A lysine near the end of the target chain sits at the center of this site, its positive charge met by acidic side chains from both halves of an antibody Fv. The target is osmotically inducible protein C from Bacillales.

Target sequence: MKDIGYTIDLPYGKLDISGDESAGFRPFQLLVSSIAVCSGGVFRNILDKKRISYKSINIEADVVRNEANVNEVTAVYLTFVIEGAQANVEKLEKALQLATKNCPIVQSVNKSINITETIKMI

Starting Fv: VH: EVQLVQSGAEVKKPGESLKISCKGSGYTFTSSAIGWVRQMPGKGLEWMGMIFPNTGTTRYSPSFQGQVTISADKSITTAYLQWSSLKASDTAMYYCAREVIIMGSFYFDPWGQGTLVTVSS VL: DIVMTQTPLSSPVTLGQPASISCRSSQSLSQSYDIKWLSWLQQRPGQPPRLLIYKASERFSGVPDRFSGSGAGTDFTLKISRVEAEDVGVYYCMQLLSVPDTFGGGTKVEIK

Every structure and outcome here is a computed prediction, untested by experiment. Binder residues are marked heavy or light, unmarked residues belong to the target, and numbering runs sequentially along each chain.

The lysine is K120. It forms salt bridges with heavy E99 and light D101 and a hydrogen bond to the backbone of light L96. The light chain follows the target strand from T116 to I122 and reaches a neighboring helix, while CDR-H3 lies over the strands bearing D62 and T79. Each variant is built on and compared with the incumbent, the best design so far.

We begin with heavy T57->Q, which is expected to hurt. This CDR-H2 threonine only grazes E83, and with glutamine the complex cannot be modelled reliably. So faint an original contact does not explain the loss.

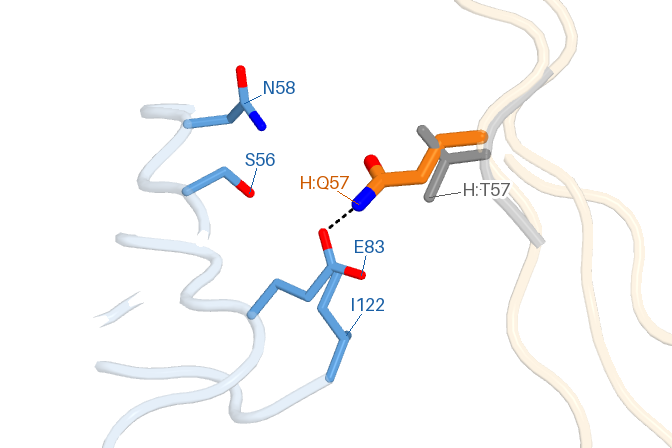
Heavy T57->Q near target E83 and I122, with the old side chain gray, the new one orange and target residues blue. Dashes in these pictures mark polar contacts in a single prediction; some don't hold up in repeat predictions, and the text doesn't count them.

Pairing heavy T57->N with light L97->W is also expected to hurt. Light L97, in CDR-L3, rests against V89 and shares a backbone hydrogen bond with M121. The variant has no dependable placement. Tryptophan may be too bulky beside V89, but its effect cannot be separated from that of the asparagine.

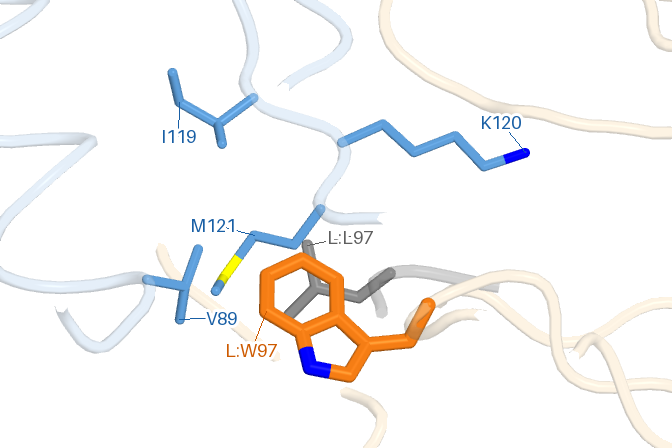
Light L97->W, with target V89, I119, K120 and M121.

For light Y33->L, the expectation is that it hurts. The CDR-L1 tyrosine lies against T116 and E117, whereas the leucine's contacts are uncertain. A purely hydrophobic, branched side chain may be a poor partner for this polar stretch of strand.

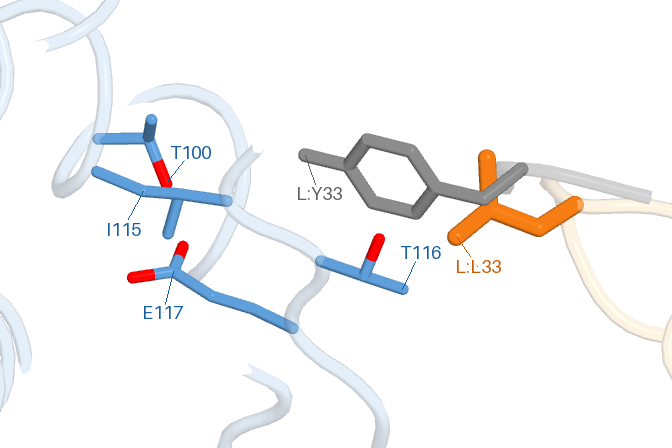
Light Y33->L beside target I115, T116 and E117.

Light Q31->I, in the same loop, is expected to hurt. Glutamine touches E93 and T118 and hydrogen bonds to the backbone of I119, linking helix and strand. The variant's binding mode is unresolved, but an isoleucine side chain cannot make that hydrogen bond, which is a plausible cost.

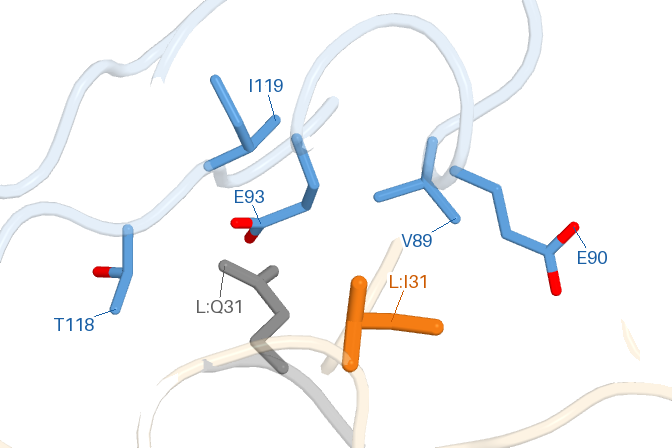
Light Q31->I among target E93, T118 and I119.

The next variant combines heavy I102->Y with light Q31->F, and together they are expected to hurt. Heavy I102, in CDR-H3, only brushes D62, and neither new ring can be placed with confidence. Phenylalanine again removes the amide that bonds to I119, although either mutation could be responsible.

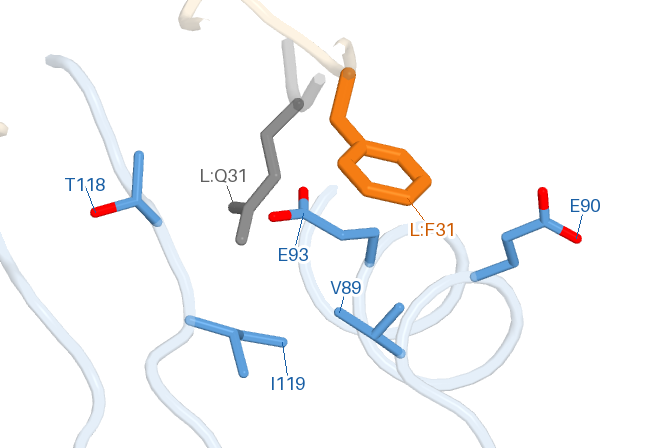
Light Q31->F, shown with target E93, T118 and I119.

Heavy I102->H with light V99->F is likewise expected to hurt. Light V99 pairs its backbone with that of M121 and nestles against I122, a much closer engagement than heavy I102 has with D62. No trustworthy structure emerges. A large ring might disturb the backbone pairing, but this variant alone cannot assign blame.

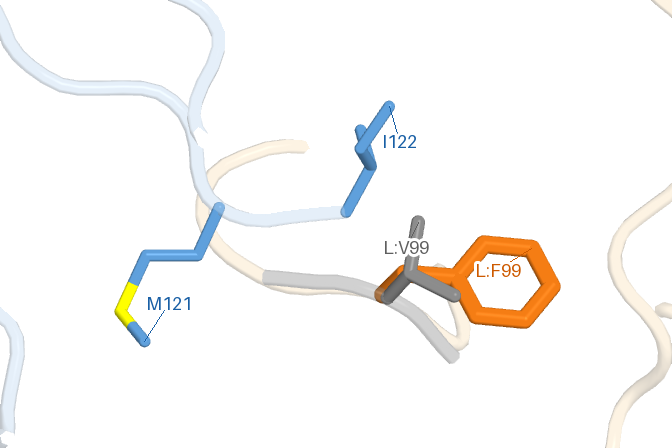
Light V99->F next to target M121 and I122.

Light S98->Q, still on the starting design, is expected to help. Serine and glutamine both lie against M121, while elsewhere heavy M103 stops packing against D62. The longer side chain may cover the methionine better, though the contacts offer no clear explanation. This variant becomes the incumbent.

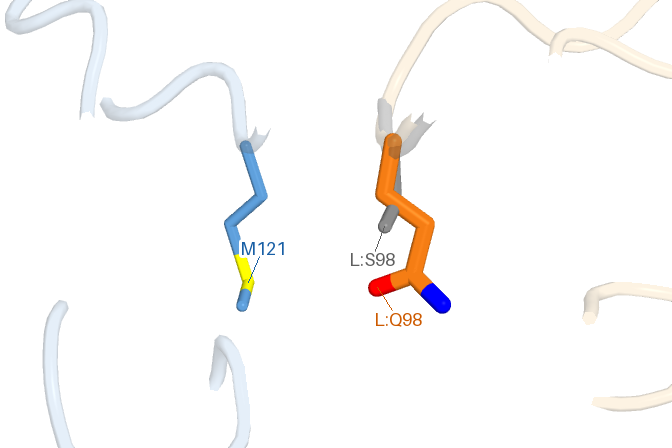
Light S98->Q alongside target M121.

Next door, light L97->F is expected to hurt badly. Leucine's contact with V89 and backbone bond to M121 give way to a complex too uncertain to interpret. Because this mutation stands alone, it suggests that shape matters here beyond hydrophobicity: a rigid ring may not fit where leucine does. The earlier tryptophan variant is consistent with that reading.

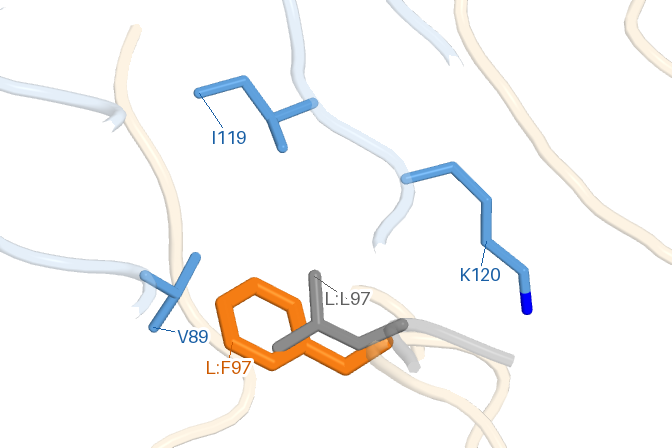
Light L97->F near target V89, I119 and K120.

Little change is expected from light W37->D. The CDR-L1 tryptophan touches T79, I119 and K120, while aspartate keeps no lasting contact, even with the oppositely charged lysine. The ring's packing appears dispensable, a reminder that a large contact residue need not be essential. The incumbent keeps its tryptophan.

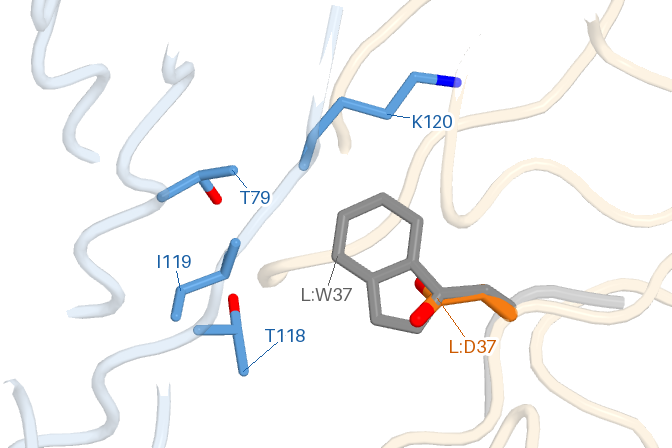
Light W37->D, with target T79, I119 and K120.

In CDR-H3, heavy I101->Y and heavy M103->R are jointly expected to help. In the incumbent, the isoleucine touches E60 and T79. Tyrosine extends that packing to A61, D62 and Y77, and hydrogen bonds to the backbones of Y77 and T79 and to the T79 side chain. Arginine preserves methionine's backbone bond to D62 and its packing against V64 and Y77, adding a salt bridge with D62. Heavy F106 also gains contact with E60, and light I35 with T116.

Both new side chains offer a packing surface with a polar tip, which plausibly suits strands that mix acidic, hydroxyl and nonpolar groups. Neither can be credited alone, and both are carried forward.

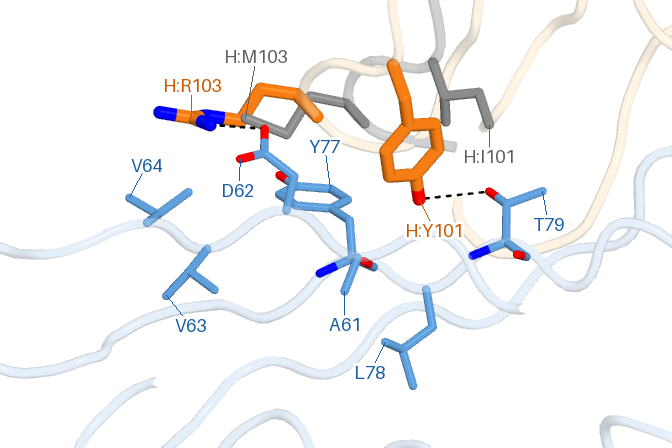
Heavy I101->Y and heavy M103->R with target A61, D62, V64, Y77 and T79.

Light Y33->K is expected to make little difference. Lysine retains the T116 contact, gives up E117 and hydrogen bonds to the backbone of I115, while light I35 picks up Y77. The new bond may offset the lost ring, an option that leucine's side chain lacks. The incumbent is unchanged.

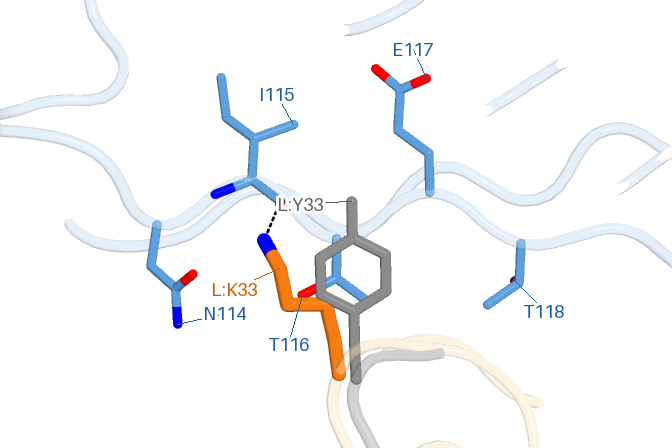
Light Y33->K along target I115, T116 and E117.

Heavy R59->N, in CDR-H2, is expected neither to help nor to hurt. Arginine lies against I122 and bonds to its backbone, whereas the shorter asparagine only skims E83 and I122. The contact between heavy F52 and I122 disappears too, as does the salt bridge from heavy E99 to K120. The contacts do not explain why these losses cost so little. Arginine stays.

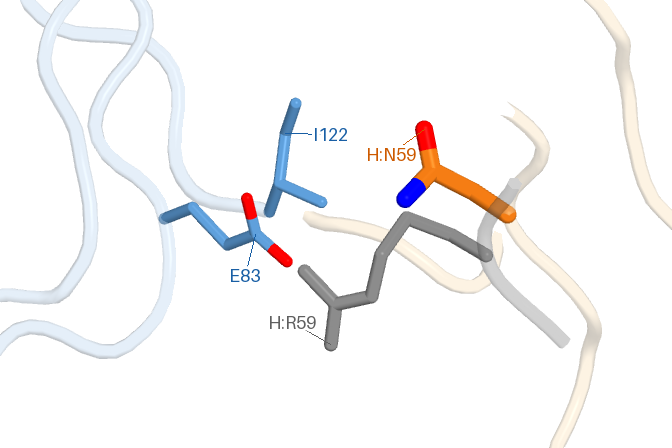
Heavy R59->N near target E83 and I122.

On its own, heavy I102->H is expected to help, and it joins the incumbent. Histidine, like isoleucine, hardly reaches D62, so direct contact does not account for the gain. A more polar residue may simply suit the acidic surroundings. The result casts suspicion on light V99->F in the earlier pair, although the neighboring CDR-H3 residues have since changed.

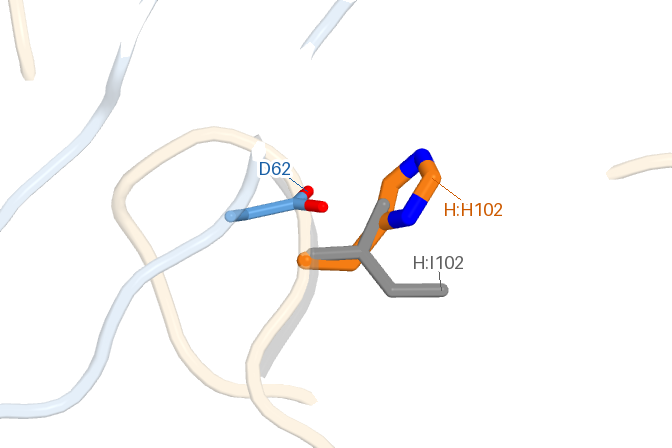
Heavy I102->H beside target D62.

With light S32->N, the expected effect is neutral. Serine hydrogen bonds to E93 and Q97 on the helix. Asparagine keeps the bond from its own backbone to E93 but trades the side-chain bonds for packing against that glutamate, apparently an even exchange. Serine is retained.

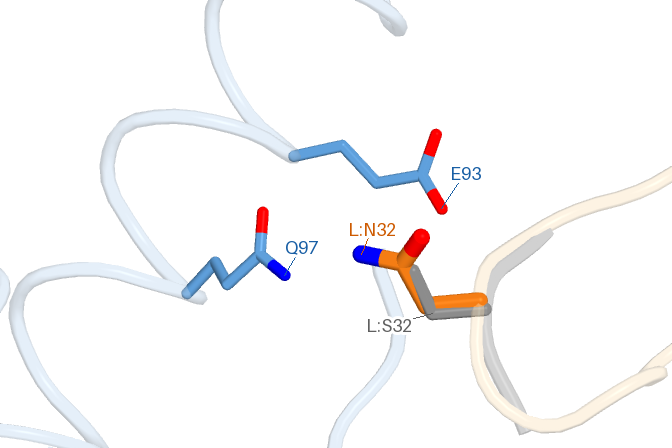
Light S32->N with target E93 and Q97.

The best design overall carries light S98->Q, heavy I101->Y, heavy I102->H and heavy M103->R. Together these are expected to help greatly relative to the start, though the predicted interface is only moderately confident.

Final Fv: VH: EVQLVQSGAEVKKPGESLKISCKGSGYTFTSSAIGWVRQMPGKGLEWMGMIFPNTGTTRYSPSFQGQVTISADKSITTAYLQWSSLKASDTAMYYCAREVYHRGSFYFDPWGQGTLVTVSS VL: DIVMTQTPLSSPVTLGQPASISCRSSQSLSQSYDIKWLSWLQQRPGQPPRLLIYKASERFSGVPDRFSGSGAGTDFTLKISRVEAEDVGVYYCMQLLQVPDTFGGGTKVEIK

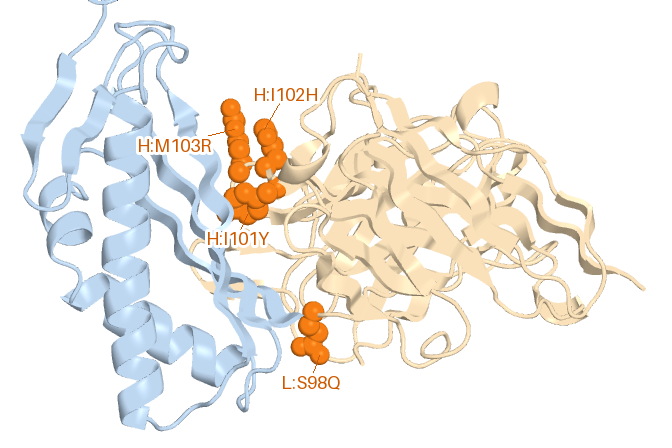
The whole final complex, with the target pale blue, the binder pale orange and side chains that differ from the start as orange spheres.

What does this target want from a binder? Over the strands bearing D62, Y77 and T79, the predictions favor CDR-H3 side chains that combine bulk with polarity: tyrosine at heavy 101 together with arginine at heavy 103, and histidine between them. The arginine's salt bridge is absent from the final model, so its packing and backbone bond are the steadier features.

Along the terminal strand, the predictions favor glutamine at light 31 to bond with the I119 backbone, glutamine at light 98 against M121, and aliphatic residues at light 97 and 99, whose backbones pair with M121. K120 remains held by heavy E99, light D101 and the light L96 backbone, although one variant loses the heavy-chain bridge at no evident cost.

Light 32, light 37 and heavy 59 each tolerate the replacement tried, and light 33 accepts tyrosine or lysine. The predictions argue against hydrophobic replacements at light 31, leucine at light 33, glutamine at heavy 57 and, less certainly, phenylalanine at light 99. They argue most strongly against phenylalanine at light 97.